User: The target is a putative bacterial toxin-antitoxin system toxin component of the PIN family.

Target sequence: MKIVIDTNVVFAALKSQRGASFKLISLLSSERFSIAISVPLVIEYEAILKRGRLSTAITEKDIADFIDFFCYIGDQQEIFFLWRPFLPDSGDDHILEVAVASNCDAIVTYNKRHFKNVEKFGIRVLDPKEFLIELGVIL

Starting minibinder: QLTREERAAAAFAYFFFLLLYEEALEERREDGDGSDEEREEAREEAMEVAEELYEQAVRLLRRRRRRRA

The two are predicted to dock like this:
Amino acid sequence: MKIVIDTNVVFAALKSQRGASFKLISLLSSERFSIAISVPLVIEYEAILKRGRLSTAITEKDIADFIDFFCYIGDQQEIFFLWRPFLPDSGDDHILEVAVASNCDAIVTYNKRHFKNVEKFGIRVLDPKEFLIELGVIL
Amino acid sequence: QLTREERAAAAFAYFFFLLLYEEALEERREDGDGSDEEREEAREEAMEVAEELYEQAVRLLRRRRRRRA
């Protein structure tokens, strides 16, 4: 199962270690699923993590090193911004483009309204809890 | 010296260690007195989880390297 993880899920994982998004990100090493990424998406991940630091113990270098892990495990998809504008917020179009180009099964996001009409591409829109249920990791 | 895969796995695990350690400290601060023993317990708890994540990440990255070779 291959997914694209929206930036708000990565941010939420840093805000609550008890939430579904934290559990999802902790499972990146488990091979229960794979992720698709792109250069613009990784840049968004890094920016949101730097803005949302949770403690003084987490440095910008720690964030950069963590993002390098995403780059190592992710299916890196080159995108050409050919899908614009398609979604209600055109800033999200690159996420859909990655999902389609990489043949992803789902986009995982807290902002489902931003991804209207993507199911016609065979791509589901799930929040982190729904995704974990589908994986069989929680009930 | 660590391989590239080992460095990436360590970075992933360390990031999680920091988050887990902070949460464990916060939990104990609410219920405990913040003693050195409680801080060490929080650290050990976070480290146990982080070590498991490290091992899983190393295995994942090594399998991905072999498939590309």
């Amino acid at each position: 199962m291959k997914i694209v993880i929206d930036t708000n899920v990565v941010f939420a994982a840093l805000k609550s270690q008890r939430g579904a998004s934290f559990k999802l990100i902790s499972l990146l090493s488990s091979e229960r699923f794979s992720i698709a990424i792109s250069v613009p998406l990784v840049i968004e991940y890094e920016a949101i993590l730097k803005r949302g630091r949770l403690s003084t113990a987490i440095t910008e270098k720690d964030i950069a090193d963590f993002i390098d892990f995403f780059c190592y495990i992710g299916d890196q998809q080159e995108i050409f911004f050919l899908w614009r504008p398609f979604l209600p917020d055109s800033g999200d179009d690159h996420i859909l483009e990655v999902a389609v180009a990489s043949n992803c099964d789902a986009i995982v996001t807290y902002n489902k309204r931003h991804f209207k009409n993507v199911e016609k591409f065979g791509i589901r829109v799930l929040d982190p809890k729904e995704f974990l249920i589908e994986l069989g990791v929680i009930l | 010296q660590l391989t590239r895969e080992e460095r990436a796995a360590a970075a992933f695990a360390y990031f999680f260690f920091l988050l887990l350690y902070e949460e464990a400290l916060e939990e104990r601060r609410e219920d405990g007195d913040g003693s050195d023993e409680e801080r060490e317990e929080a650290r050990e708890e976070a480290m146990e989880v982080a070590e498991e994540l490290y091992e899983q990440a190393v295995r994942l990255l090594r399998r991905r390297r072999r498939r590309r070779a």

Reply: All structures and binding effects here are computed predictions, not measurements.

User: The first candidate is R63M. In the binder's second helix, R63 forms a salt bridge with target E31. What happens?

Reply: It ranks about the same, so the starting design remains the parent sequence. Methionine still touches E31 without the charge pairing, and binder R4 loses its hydrogen bond to target Y72. The salt bridge appears dispensable.

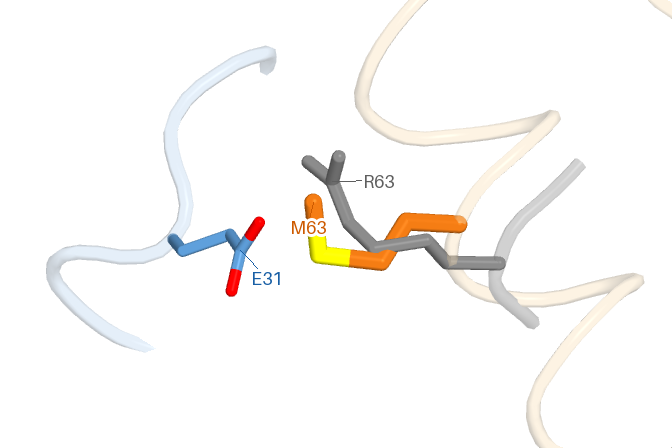
R63M beside target E31, with the old side chain in gray, the new one in orange and target residues in blue. Each close-up shows one of several predicted models, with close polar atoms joined by dashes; the text follows the consensus of the predictions, so the two can differ.

User: What about E27A, in the first helix, where the glutamate only grazes target R18?

Reply: The mutation is predicted to be harmless, but is not kept. Alanine makes no lasting target contact, and the glutamate probably had little to lose.

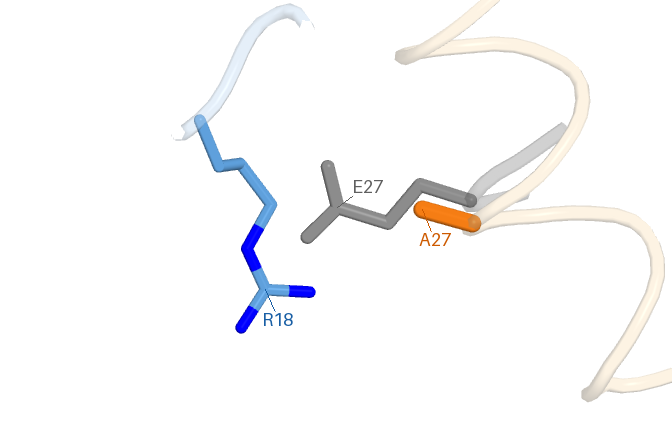
E27A with target R18.

User: Binder L61, in the second helix, rests against target F69 and Y72. How does L61F fare?

Reply: Its ranking is essentially unchanged, and the parent sequence stays. The ring adds target I73 and binder E5 reaches target Y72, but binder Y14 leaves target D62 and binder Q56 loses its hydrogen bond to target S29. Gains and losses may cancel.

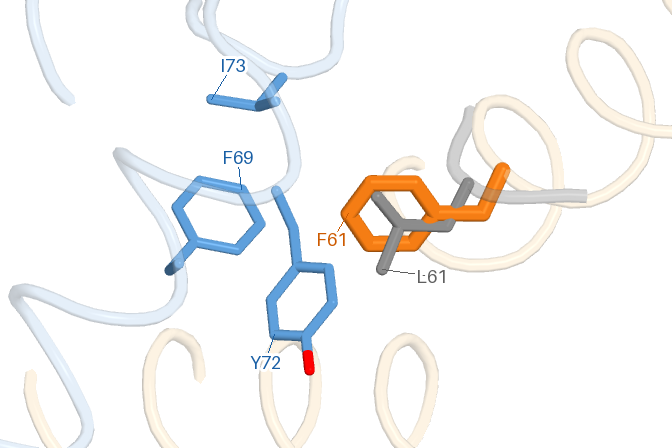
L61F among target F69, Y72 and I73.

User: And R68F? This arginine near the binder's C-terminus just brushes target Y72.

Reply: The calculation is indifferent, so it is not adopted. Phenylalanine finds no stable partner, suggesting that this position lies at the fringe of the interface.

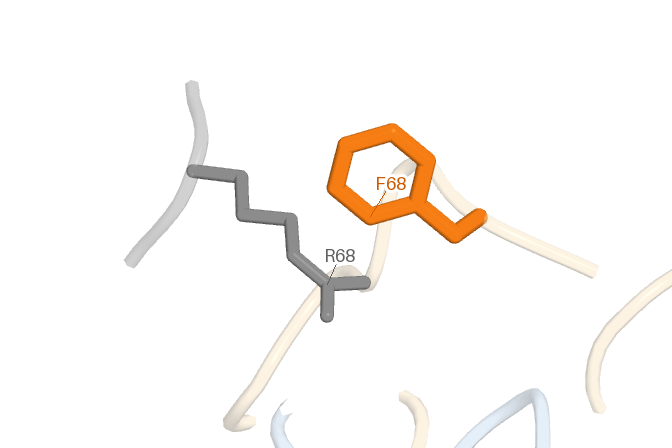
R68F, with the old binder superimposed on the new pose and no target residue near enough to draw.

User: Next is R64F. This second-helix arginine touches target I73 and hydrogen-bonds to the backbone of target Y72 and I73.

Reply: It ranks level with the parent sequence and is left behind. The ring lies against Y72 and I73, perhaps making up for the lost hydrogen bonds with nonpolar contact. Elsewhere, binder L19's backbone gains a hydrogen bond to target Q17, while binder R4 loses its bond to Y72.

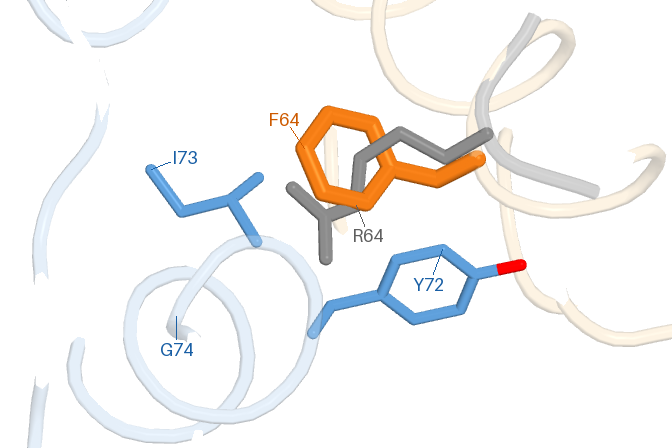
R64F beside target Y72, I73 and G74.

User: What does E22S do? Binder E22, in the first helix, has only a glancing contact with target S55.

Reply: Predicted binding hardly moves, and the parent sequence stands. Serine has no consistent target contact, so shortening this peripheral side chain seems to cost little.

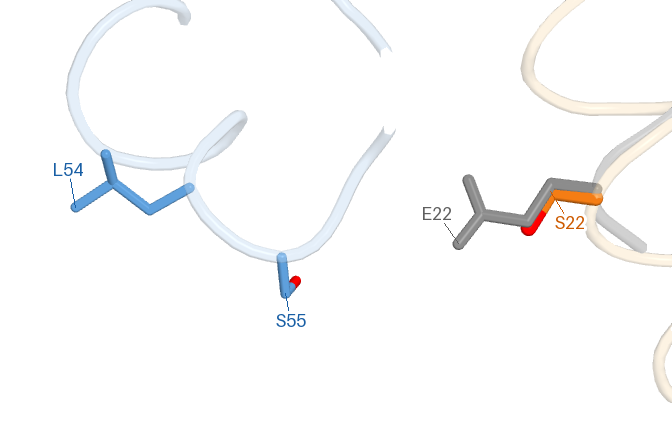
E22S near target L54 and S55.

User: Binder F12, in the first helix, sits among target S26, L28, F66 and F69. What about F12L?

Reply: This candidate is predicted to bind worse and is dropped. Its position on the target is uncertain, so its contacts cannot be read. Leucine is still hydrophobic, but plausibly lacks the size and flat face to fill the space beside the target's phenylalanines.

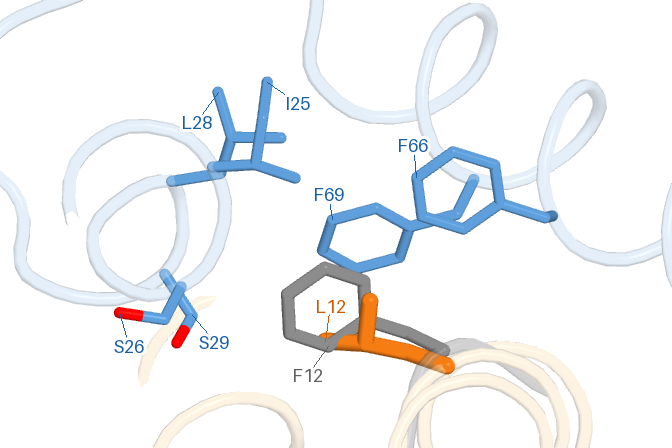
F12L with target I25, S26, L28, S29, F66 and F69.

User: One helical turn along, binder F15 contacts target L14, I58 and F66. How does F15E do?

Reply: It ranks lower and is rejected, with no reliable binding arrangement emerging. A likely cause is the cost of burying a carboxylate among nonpolar side chains, near the target's acidic D62.

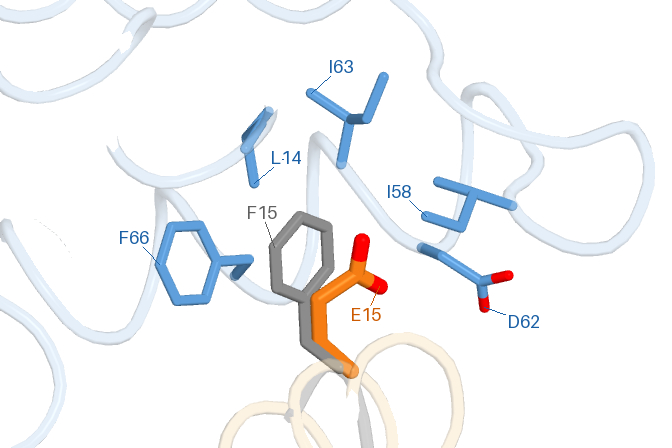
F15E overlaid on the parent sequence's pose, with target L14, I58, D62, I63 and F66.

User: Back at binder R68, with its faint contact to target Y72, what about R68K?

Reply: It ranks about the same and is not taken up. Lysine preserves the charge, but the modeled placement is unreliable, so contacts cannot explain this result.

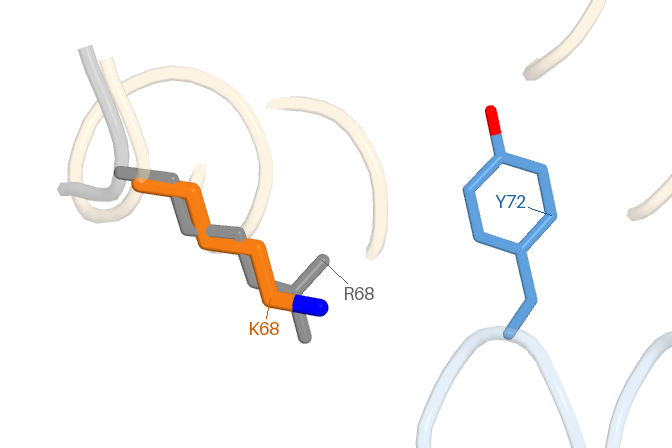
R68K with target Y72.

User: Binder L60, in the second helix, touches target S29, E31 and I73. What comes of L60K?

Reply: The calculation favors it, and it becomes the parent sequence. Lysine retains those contacts, adds target S30, and hydrogen-bonds to the backbone of target L28, S30 and F33. Its carbon chain can stand in for leucine while its amino group reaches carbonyls at the end of a target helix, which probably explains the gain. Nearby, binder L61 picks up I73 and binder R64 hydrogen-bonds to the backbone of target G74.

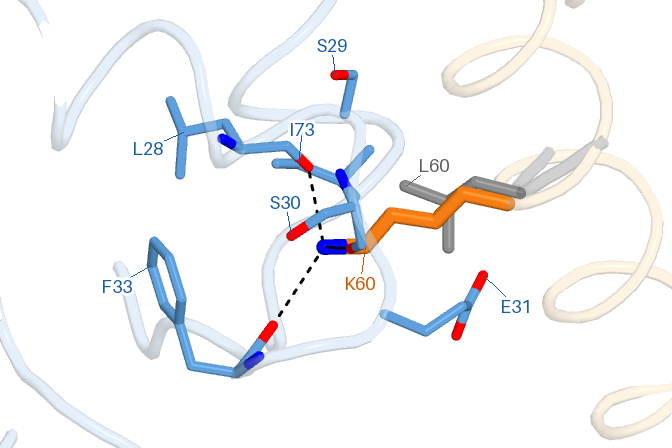
L60K with target L28, S29, S30, E31, F33 and I73.

User: A turn earlier, binder Q56 touches and hydrogen-bonds to target S29. Does Q56E matter?

Reply: It is predicted to be neutral and is not retained. Glutamate keeps both interactions, presumably because it has a similar shape and can also accept a hydrogen bond.

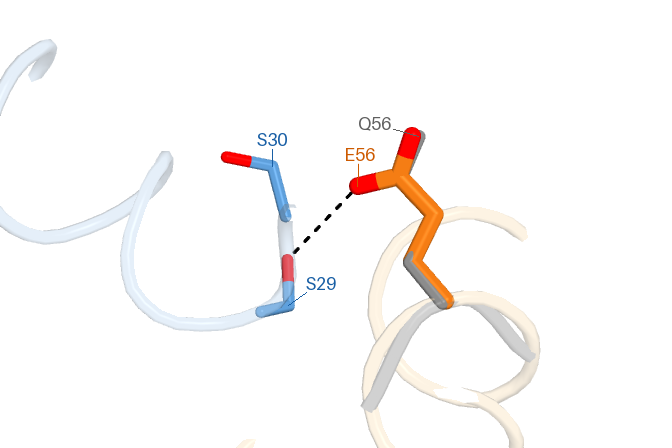
Q56E beside target S29 and S30.

User: Its neighbor, binder A57, lies against target S29 and F69. How about A57K?

Reply: That ranks far lower and is discarded. The complex cannot be modeled with confidence, but a snug spot occupied by a methyl group probably has no room for a long, charged side chain.

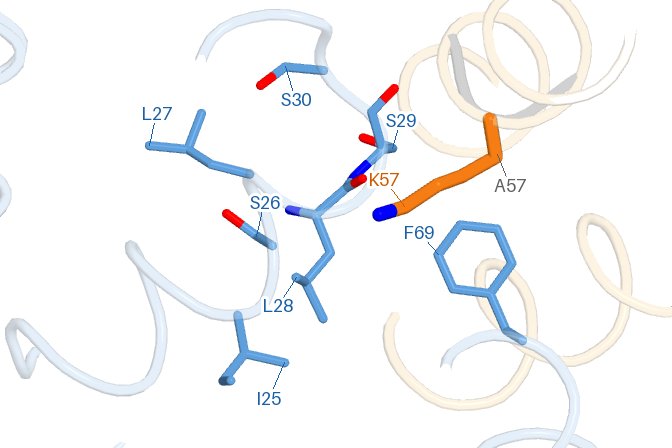
A57K overlaid on the parent sequence's pose, with target I25, S26, L27, L28, S29, S30 and F69.

User: In the first helix, binder F16 meets target F22, I25, S26 and F66. What is the prediction for F16L?

Reply: It is predicted to bind better and joins L60K in the parent sequence. Leucine holds on to F22, S26 and F66 but gives up I25. The contacts alone do not explain the gain, though a smaller hydrophobic side chain may fit more comfortably.

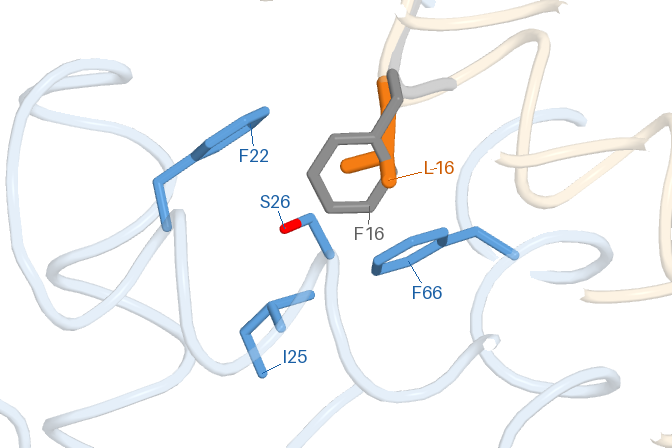
F16L among target F22, I25, S26 and F66.

User: Binder F15 now touches target L14, I58, D62, I63 and F66. What happens with F15V?

Reply: The candidate ranks higher, so F15V is carried forward. Valine keeps L14, I58 and F66, releasing D62 and I63. Contacts shift elsewhere too: binder E5 and A8 meet target Y72 and D68, respectively, while binder L16, L19 and L53 lose target F66, Q17 and S26. Binder R7 also comes near the like-charged target K61. Taken with F15E, this suggests the site needs nonpolar character more than bulk, and that valine lets the helix settle differently.

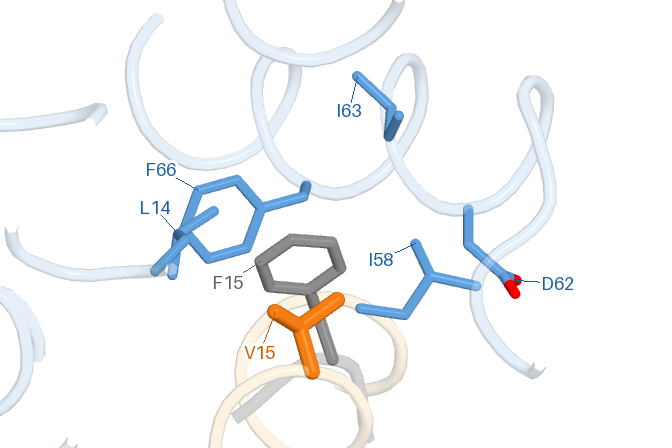
F15V with target L14, I58, D62, I63 and F66.

User: Farther along that helix, binder E23 touches target Q17 and forms a salt bridge with target R18. What does E23Q do?

Reply: The ranking barely changes, and the parent sequence is kept. Glutamine stays against Q17 but loses R18, so that charge pair seems to contribute little overall.

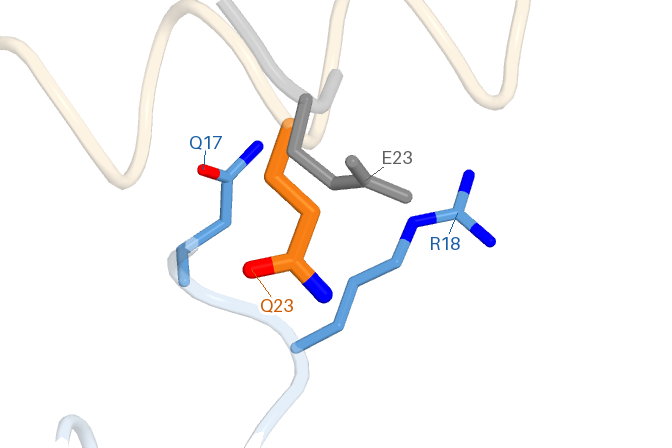
E23Q beside target Q17 and R18.

User: And E23G, replacing the same glutamate next to target Q17 and R18?

Reply: This mutation is predicted to be helpful and enters the parent sequence. Glycine only skims Q17, while binder L19 gains contact with target S16. Since glutamine makes no difference, removing the charge is unlikely to be the explanation. Removing the side chain may let the target loop come closer.

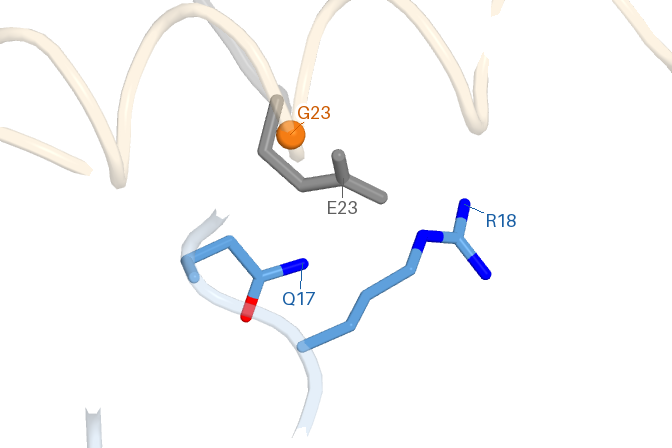
E23G beside target Q17 and R18.

User: Binder E27 currently has no persistent target contact. How does E27D compare?

Reply: It ranks alongside the parent sequence without replacing it. Aspartate forms a salt bridge with target R18, while binder R4 loses one with target D68. The two may offset each other, or such surface pairs may simply count for little.

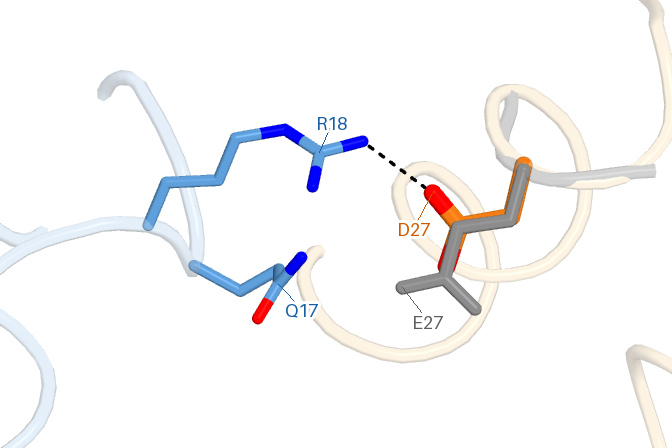
E27D near target Q17 and R18.

User: Binder L19, in the first helix, nestles against target L14, S16, F22 and L54. What about L19P?

Reply: It is disfavored by the calculation and set aside. Proline keeps L14, S16 and F22 and adds target Q17, but loses L54. Elsewhere, binder K60 touches target E31. Proline has less reach and lacks the backbone NH that a helix uses for hydrogen bonding, and either could account for the drop.

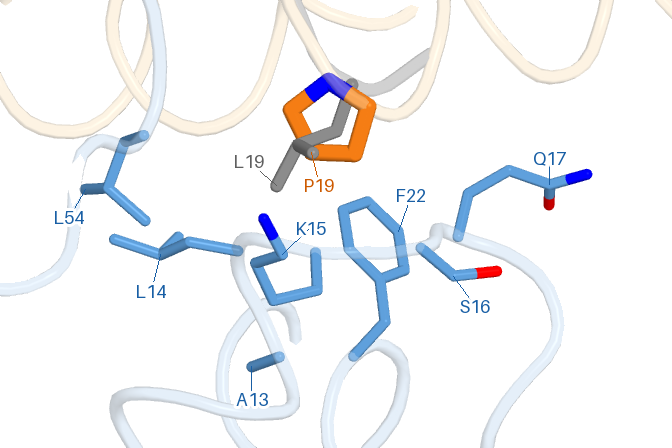
L19P with target A13, L14, K15, S16, Q17, F22 and L54.

User: Which design comes out best overall?

Reply: The one carrying F15V+F16L+E23G+L60K. It ranks far higher than the starting design, and its interface is predicted with confidence.

Its sequence is: QLTREERAAAAFAYVLFLLLYEGALEERREDGDGSDEEREEAREEAMEVAEELYEQAVRKLRRRRRRRA

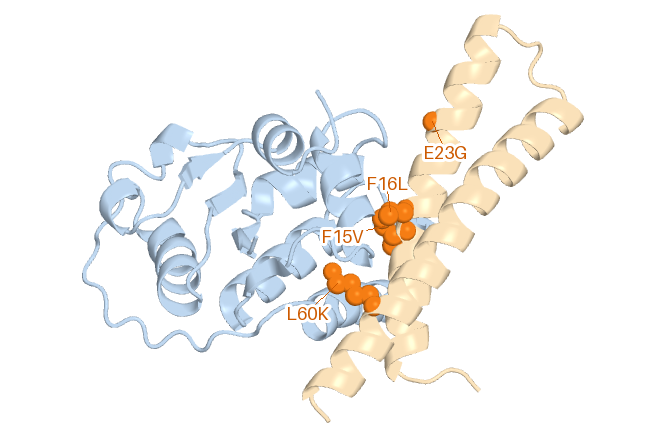
The final complex, with the target in pale blue, the binder in pale orange and side chains that differ from the start as orange spheres.

User: What does this target want from a binder?

Reply: The predictions favor a well-fitted hydrophobic face on the binder's first helix, covering target L14, F22, L28, F66 and F69. On the binder, that means phenylalanine rather than leucine at 12, smaller nonpolar side chains at 15 and 16, such as valine and leucine, and leucine at 19. Glycine is favored at 23, beside the target's Q17 loop.

On the second helix, the predictions favor a small residue at 57 against target F69, and lysine at 60 to reach the target backbone around L28 and S30. Binder position 61 accepts leucine or phenylalanine against target F69 and Y72. The substitutions tried at binder positions 22, 27, 56, 63, 64 and 68 matter little, and making or breaking peripheral salt bridges offers no clear predicted benefit. The changes to avoid are shrinking F12, putting an acid at 15, crowding 57 with a long charged side chain and placing proline at 19.